Student: The target is a terpene synthase metal-binding domain-containing protein from Pentapetalae, possibly just one domain: MANDDMYDTYGSLDEVELFTDAVKRWDTGAMVKLPCYMQICYLAMFNFGNDLAYYDLKIHGLNLLSNIKNEVANNVLGYFEFFLFL

The starting nanobody, numbered sequentially, is: QVQLQESGGGLVQPGGSLRLSCSASGSISKLLEMGWYRQALGKQRELVANIFIDGQTDYIDSVKGRFTISRDNAKNMVYLQMNSLKPEDTAVYFCNAIDLIDVEDLEFEDYWGQGTQVTVSS

Predicted starting complex, target first:
């Protein structure tokens, strides 16, 4: 049975809290405390959210950036895992 | 391609209620957003309500408290419950969806239904 070294438990919870705070701030300055692999996932999520917001603005004339930030922040682990395993 | 099919429009008296439904079918990847827009005679199409895949909603001010958007992700359905209808709600209502068609390149595509007429007679 393979151990899952990525799930060393309490460090992962603290990192998730820091990651969630960085997502809520929605800027690159908020991620400087995170490990490199999490910074990569943060930037992927940041780019995704900005690209969707740009699409809504360009195509529909709607500024939904705040809503999209909430969408990502309401499912941080889901988006983190989604981009981590691309 | 995604096809959107609306139903539930009609004629109602002021204060009445209608429920609009929209089904999405075809080559669906991930419907990030679904929404309802309306276009009254002689006016530009406007957002009414939008719902994200996680269930977060957004409404224009004039319908807050009267309209409720919801979605069933398993059935690829979006609904608009319209209560306390007013003559100014008279319009053609269009379903819209935004699909994430390419994850690696972050490509989106939007789709529109044909529209369903809602008429609130005074």
């Amino acid at each position: 049975m393979a151990n899952d070294d990525m799930y060393d438990t309490y460090g992962s919870l603290d990192e998730v809290e820091l990651f969630t705070d960085a997502v809520k701030r929605w800027d690159t300055g908020a991620m400087v405390k995170l490990p490199c692999y999490m910074q990569i996932c943060y930037l992927a999520m940041f780019n995704f959210g900005n690209d969707l917001a740009y699409y809504d603005l360009k195509i529909h004339g709607l500024n939904l950036l705040s809503n999209i930030k909430n969408e990502v922040a309401n499912n941080v682990l889901g988006y983190f895992e989604f981009f981590l395993f691309l | 391609q995604v096809q959107l099919q609306e139903s539930g429009g009609g004629l109602v008296q002021p204060g009445g209620s209608l429920r609009l439904s929209c089904s999405a079918s075809g080559s669906i990847s991930k419907l990030l957003e679904m929404g309802w827009y309306r276009q009254a005679l002689g006016k530009q199409r406007e957002l009414v309500a939008n719902i994200f895949i996680d269930g977060q909603t957004d409404y224009i001010d004039s319908v807050k408290g009267r309209f409720t958007i919801s979605r069933d992700n398993a059935k690829n359905m979006v609904y608009l419950q319209m209560n306390s209808l007013k003559p100014e709600d008279t319009a053609v209502y269009f379903c819209n969806a935004i699909d994430l068609i390419d994850v690696e390149d972050l490509e989106f595509e939007d789709y529109w239904g044909q529209g369903t007429q809602v008429t609130v007679s005074s």

Tutor: All structures and binding changes here are computational predictions, unconfirmed by measurement.

Student: The first round is E33W. The binder's Glu33, in CDR1, sits near the target's like-charged Asp56. Better binder, worse, or equivalent?

Tutor: Much worse, by prediction. No reliable pose emerges, so glutamate may contribute something that outweighs the apparent repulsion.

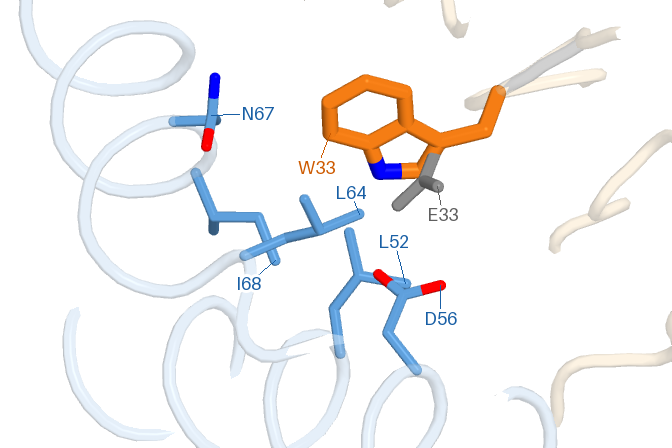
E33W overlaid on the earlier pose near target Leu52 and Asp56, with the old side chain gray, the new orange and target residues blue. In every panel, a dashed line is a polar contact in that particular model; the text counts only contacts that most of the models share.

Student: The binder's Phe52, in CDR2, rests against target Leu64, Asn67, Ile68 and Glu71. Does F52H strengthen or weaken the complex?

Tutor: It is predicted to weaken it greatly, leaving the pose uncertain. Histidine is probably too polar for this partly hydrophobic patch.

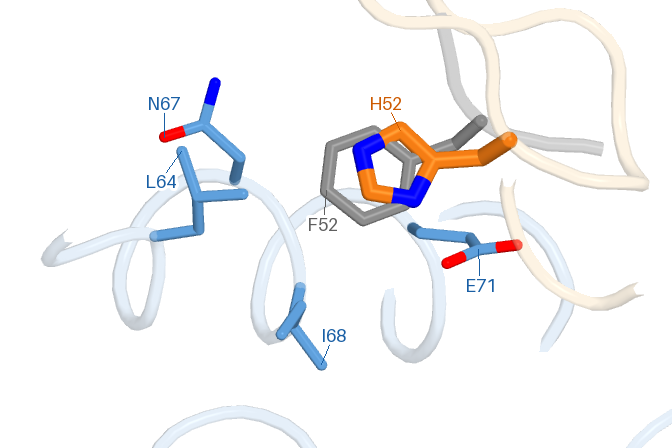
F52H with target Leu64, Asn67, Ile68 and Glu71.

Student: What would you expect from F52M, at that same patch?

Tutor: Probably little change. Of those contacts, methionine keeps only Ile68, while binder Asp54 no longer sits close to target Glu71. Nonpolar character seems to matter more than a ring. The incumbent, our best design so far, stays.

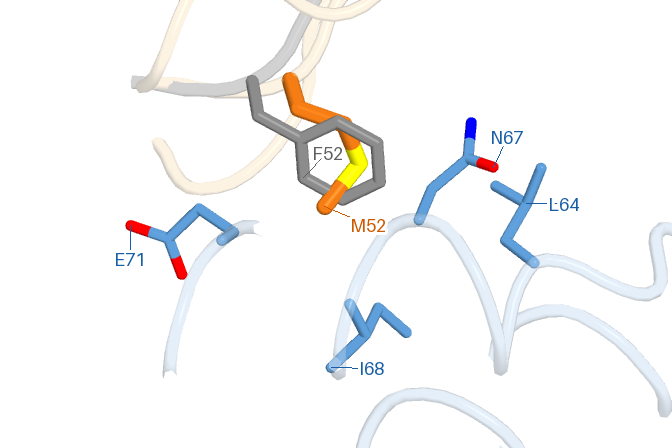
F52M with target Leu64, Asn67, Ile68 and Glu71.

Student: In CDR3, the binder's Leu106 lies against target Asn47, Phe48 and Asp51. Where does L106G land relative to the incumbent?

Tutor: Below it in predicted binding, with no dependable pose. Glycine removes the packing side chain and may loosen the loop.

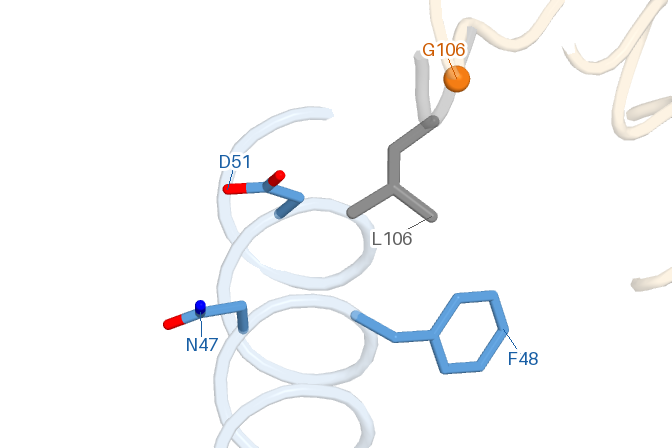
L106G overlaid on the earlier pose beside target Asn47, Phe48 and Asp51.

Student: The binder's Gln56, in CDR2, touches target Asn67 and Asn70 and hydrogen-bonds to Asn67's backbone. True or false: Q56H costs binding.

Tutor: True, as modelled, and the pose becomes doubtful. A rigid ring may not reproduce the reach of glutamine's flexible amide.

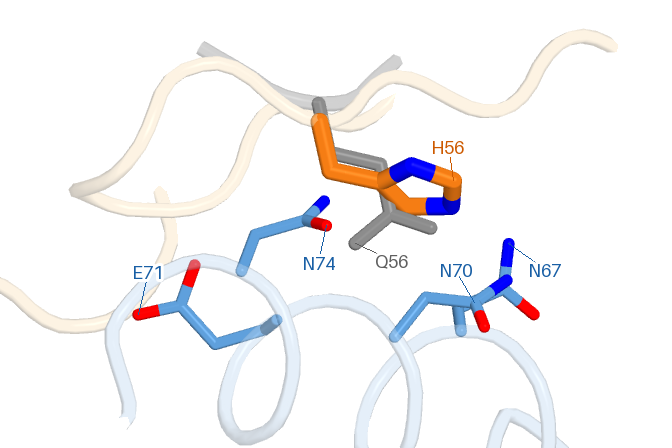
Q56H with target Asn67, Asn70, Glu71 and Asn74.

Student: The binder's Asp110, in CDR3, hydrogen-bonds to target Tyr55, with backbone bonding too. Is binding preserved in D110Y?

Tutor: No, predicted binding falls sharply, and no convincing pose remains. Tyrosine probably cannot replace the compact carboxylate's hydrogen bonding.

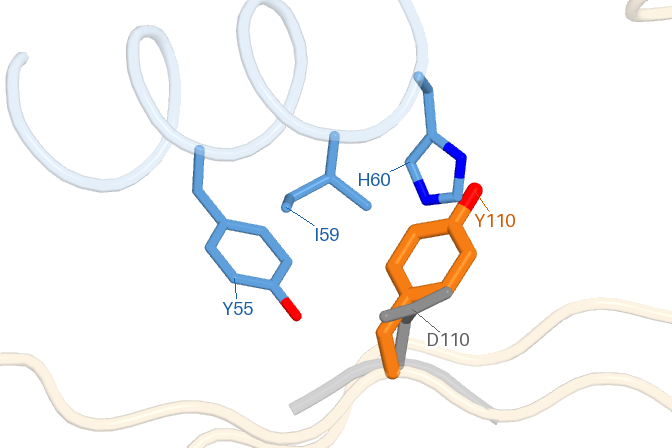
D110Y overlaid on the earlier pose beside target Tyr55, Ile59 and His60.

Student: Then evaluate D110V, a smaller replacement for that Tyr55 partner: better, worse, or equivalent?

Tutor: Far worse in the prediction, again without a trustworthy pose. Valine is near aspartate's size, which points to lost polar chemistry rather than bulk alone.

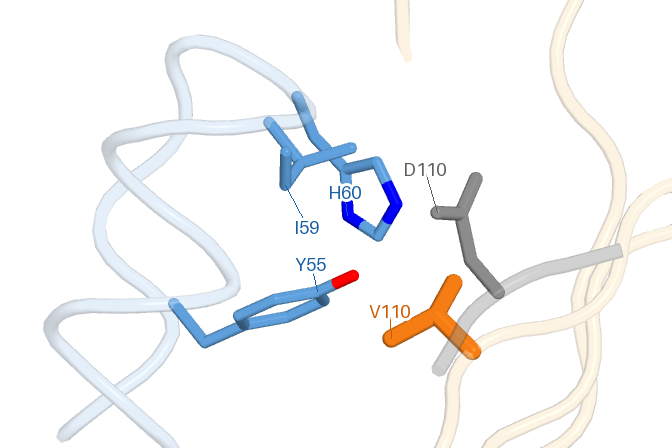
D110V with target Tyr55, Ile59 and His60.

Student: Back to the binder's Glu33, beside target Asp56. Does E33L strengthen or weaken the complex?

Tutor: It weakens the modelled complex, though less than tryptophan does. The pose is unresolved, so a smaller hydrophobe apparently cannot stand in for glutamate either.

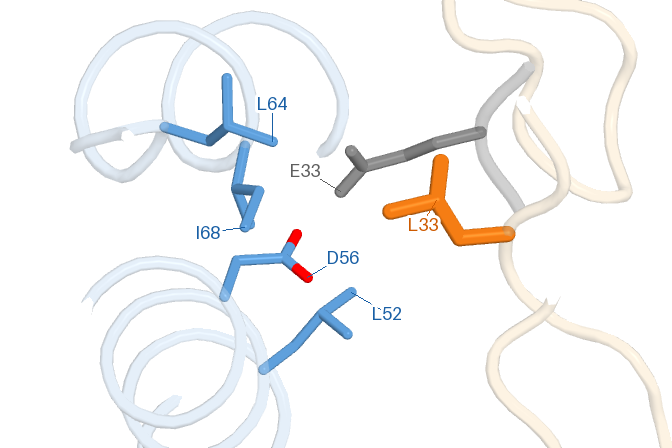
E33L with target Leu52, Asp56, Leu64 and Ile68.

Student: The binder's Val103, in CDR3, meets target Phe82 and Leu86. What should V103A do to binding, if anything?

Tutor: Probably strengthen it greatly. Alanine keeps both contacts, and binder Asp110 now touches target Ile59. A smaller side chain may let the loop settle more snugly. This becomes the incumbent.

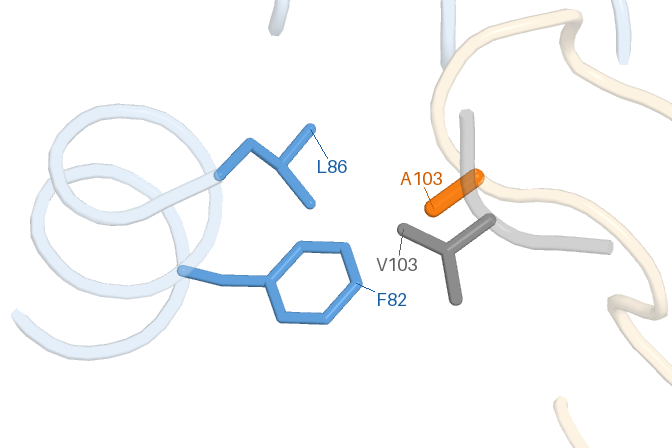
V103A with target Phe82 and Leu86.

Student: The binder's Asp58, in CDR2, leans on target Asn67. Where does D58E land?

Tutor: Below the incumbent, computationally. Glu58 and binder Gln56 gain hydrogen bonds to Asn67, but binder Asp54 loses target Asn75, and Gln56 loses its backbone bond with target Glu71. The longer side chain may pull CDR2 away from those partners.

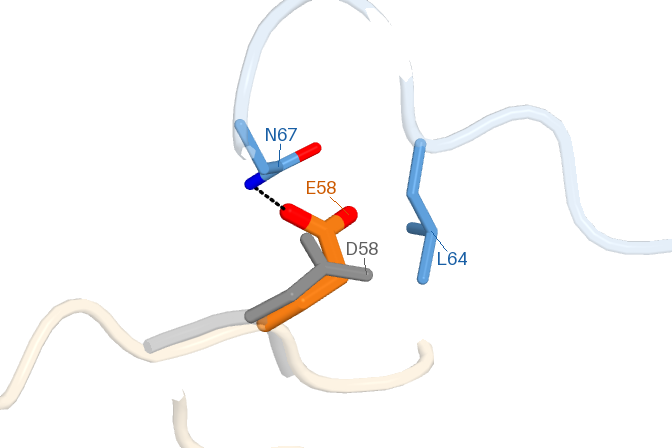
D58E with target Leu64 and Asn67.

Student: That Asp54, also in CDR2, hydrogen-bonds to target Asn75 and makes a backbone bond with Glu71, despite their like charges. True or false: D54N costs binding.

Tutor: True, the prediction is a loss. Asparagine removes the repulsion and hydrogen-bonds to target Glu71, Asn75 and Tyr79. However, binder Tyr37 loses its hydrogen bond to target His60, and binder Ile98 stops touching it. Those distant losses may outweigh the local gains.

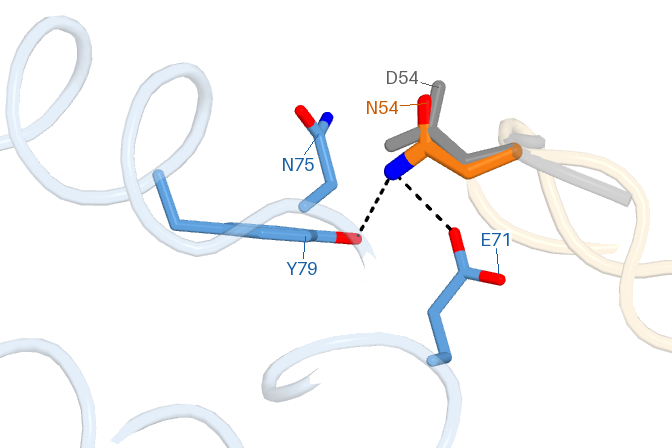
D54N with target Glu71, Asn75 and Tyr79.

Student: E33Q keeps the shape of the binder's Glu33 but removes its charge near target Asp56. Is binding preserved?

Tutor: No, it is predicted to drop steeply, with no settled pose. Since tryptophan, leucine and glutamine all lose ground, the carboxylate itself seems important, though the contacts don't show why.

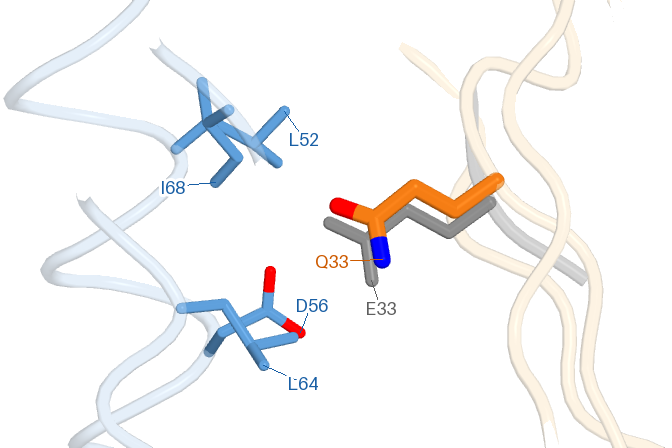
E33Q with target Leu52, Asp56, Leu64 and Ile68.

Student: The binder's Leu100, in CDR3, contacts target Phe82. Is L100H better, worse, or equivalent?

Tutor: A much worse binder, as computed, and its placement is uncertain. This aromatic surface probably prefers an oily neighbor to a polar ring.

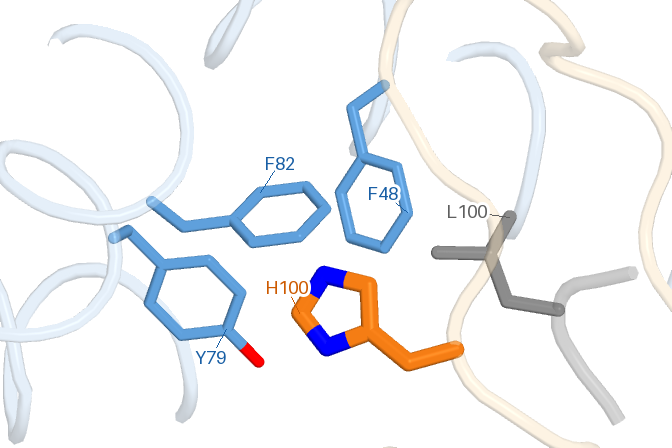
L100H with target Phe48, Tyr79 and Phe82.

Student: The binder's Gln56 now touches target Asn67 and Glu71, with a backbone bond to the latter. Does Q56T strengthen or weaken the complex?

Tutor: It weakens it in the model. Threonine keeps Asn67 but loses Glu71. Like the histidine result, this suggests a need for a long, flexible polar side chain.

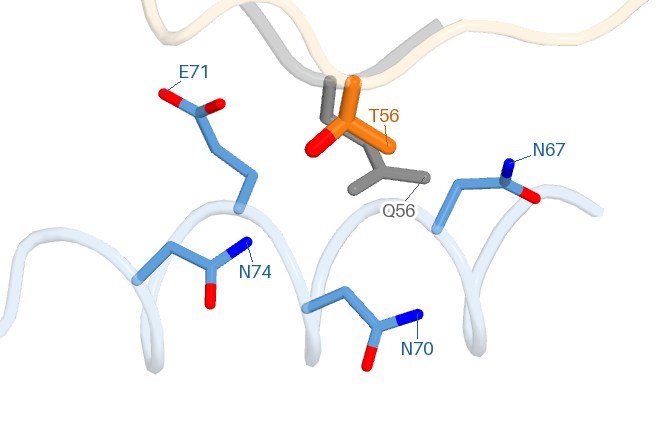
Q56T with target Asn67, Asn70, Glu71 and Asn74.

Student: What do you expect from D54E, where the binder's aspartate meets target Glu71 and Asn75?

Tutor: Probably stronger binding. Glutamate gives up the Asn75 hydrogen bond but still touches both residues and reaches target Tyr79, while binder Gly55 gains a backbone bond with Glu71. The extra length may move the charge clear of Glu71 without discarding it, as asparagine does. D54E joins V103A in the incumbent.

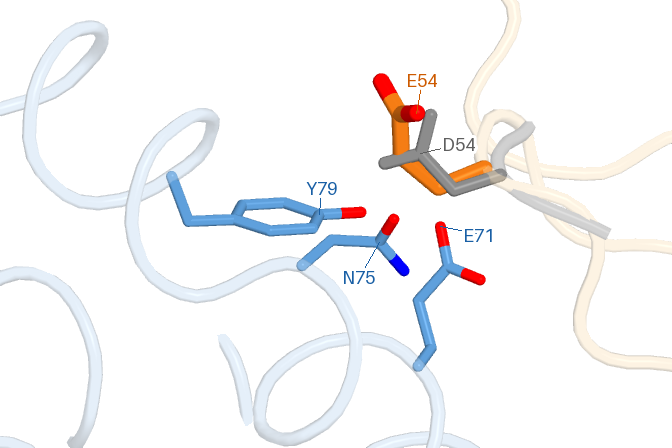
D54E with target Glu71, Asn75 and Tyr79.

Student: The binder's Asn50, in CDR2, only grazes target Leu64. Where does N50S land?

Tutor: Below the incumbent, by prediction. Serine grazes Leu64 too, while binder Phe52 trades target Asn67 for Leu52 and binder Glu54 hydrogen-bonds to target Asn75. These changes don't clearly explain the loss.

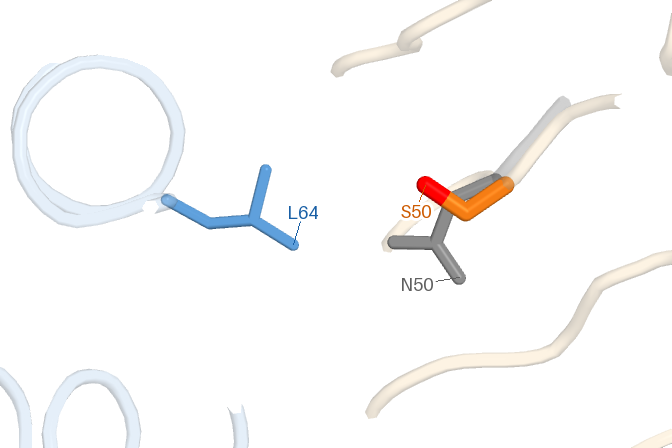
N50S with target Leu64.

Student: The binder's Asp110 now touches target Tyr55 and Ile59, bonding to Tyr55 through the backbone and also to His60. True or false: D110G costs binding.

Tutor: True, and the predicted cost is large. Glycine makes no lasting contact and the pose shifts. Binder Leu100 and Ala103 gain aromatic contacts, but binder Lys30, Leu32 and Tyr37 lose target Phe82, Leu52 and Leu62, respectively. Together with tyrosine and valine, this suggests aspartate anchors the binder's orientation.

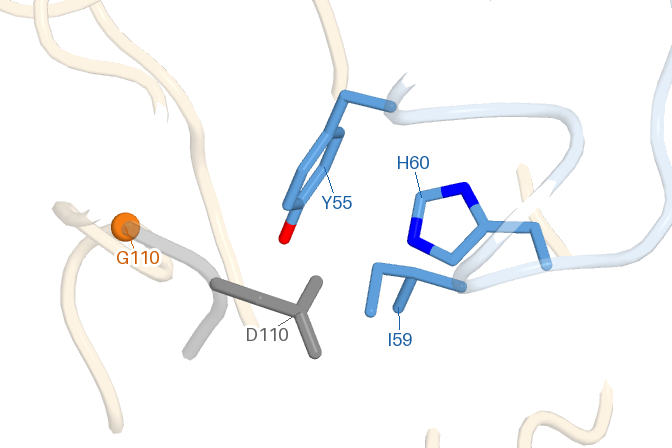
D110G with target Tyr55, Ile59 and His60.

Student: The binder's Ala103 sits against target Phe82 and Leu86. Is binding preserved in A103M?

Tutor: No, modelled binding is reduced, although methionine keeps both and adds target Phe83. Alanine outperforms valine and methionine alike, so bulk here may hold the loop off the surface.

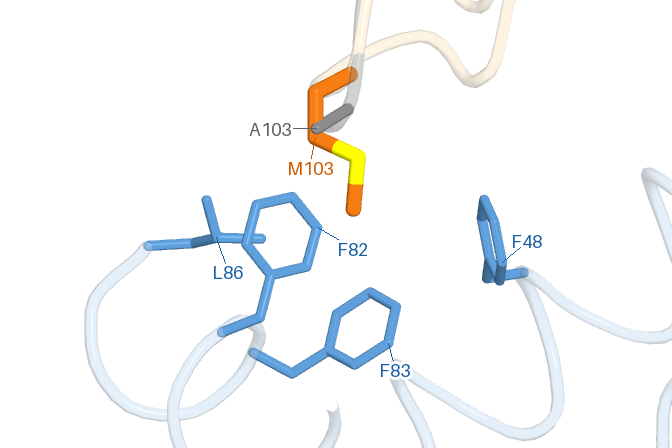
A103M with target Phe48, Phe82, Phe83 and Leu86.

Student: The binder's Leu32, in CDR1, nestles against target Phe48 and Leu52. Evaluate L32V: better, worse, or equivalent?

Tutor: A better binder, as predicted. Valine keeps both contacts, while binder Phe52 and Ile98 gain target Leu52 and binder Leu100 gains target Phe48. Trimming this side chain probably lets its neighbors close in. The substitution is kept.

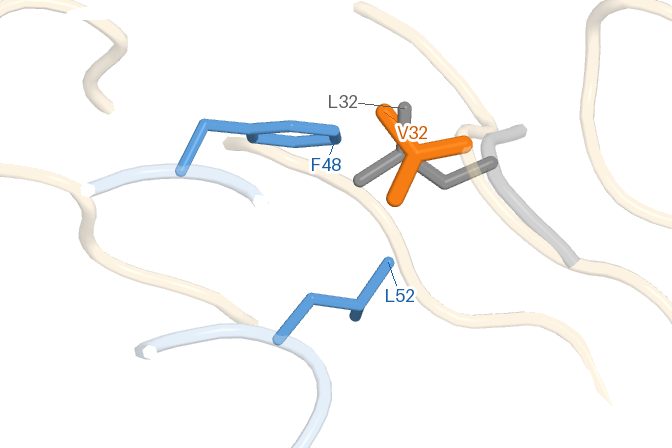
L32V with target Phe48 and Leu52.

Student: Which design is best overall?

Tutor: The one carrying L32V, D54E and V103A. It has a confidently modelled interface and is predicted to bind far better than the start: QVQLQESGGGLVQPGGSLRLSCSASGSISKLVEMGWYRQALGKQRELVANIFIEGQTDYIDSVKGRFTISRDNAKNMVYLQMNSLKPEDTAVYFCNAIDLIDAEDLEFEDYWGQGTQVTVSS

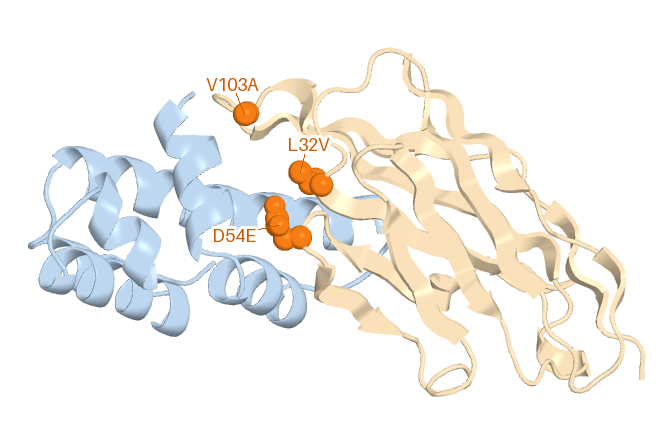
The final complex, with the target pale blue, the binder pale orange and the substituted side chains as orange spheres.

Student: So what does this target want from a binder?

Tutor: The predictions favor closely fitted nonpolar side chains over the target's Phe48, Leu52, Phe82 and Leu86. On the binder, that means a compact Val32, a tiny Ala103, and leucines at 100 and 106, with the untested Ile98 and Phe108 packing alongside. Binder position 52 suits phenylalanine or methionine against target Ile68.

Among polar binder residues, they favor Asp110 at the target's Tyr55 and His60, and Glu54, Gln56 and Asp58 along the target's Asn67 to Tyr79 stretch. Binder Glu33 and Asn50 are best kept, although their contacts don't reveal why.

They disfavor histidine on the hydrophobic patches, bulk at binder position 103, and glycine in place of Leu106 or Asp110. They also caution against neutralizing an acid merely because another lies nearby, or counting a new contact as progress without checking what the rest of the interface gives up.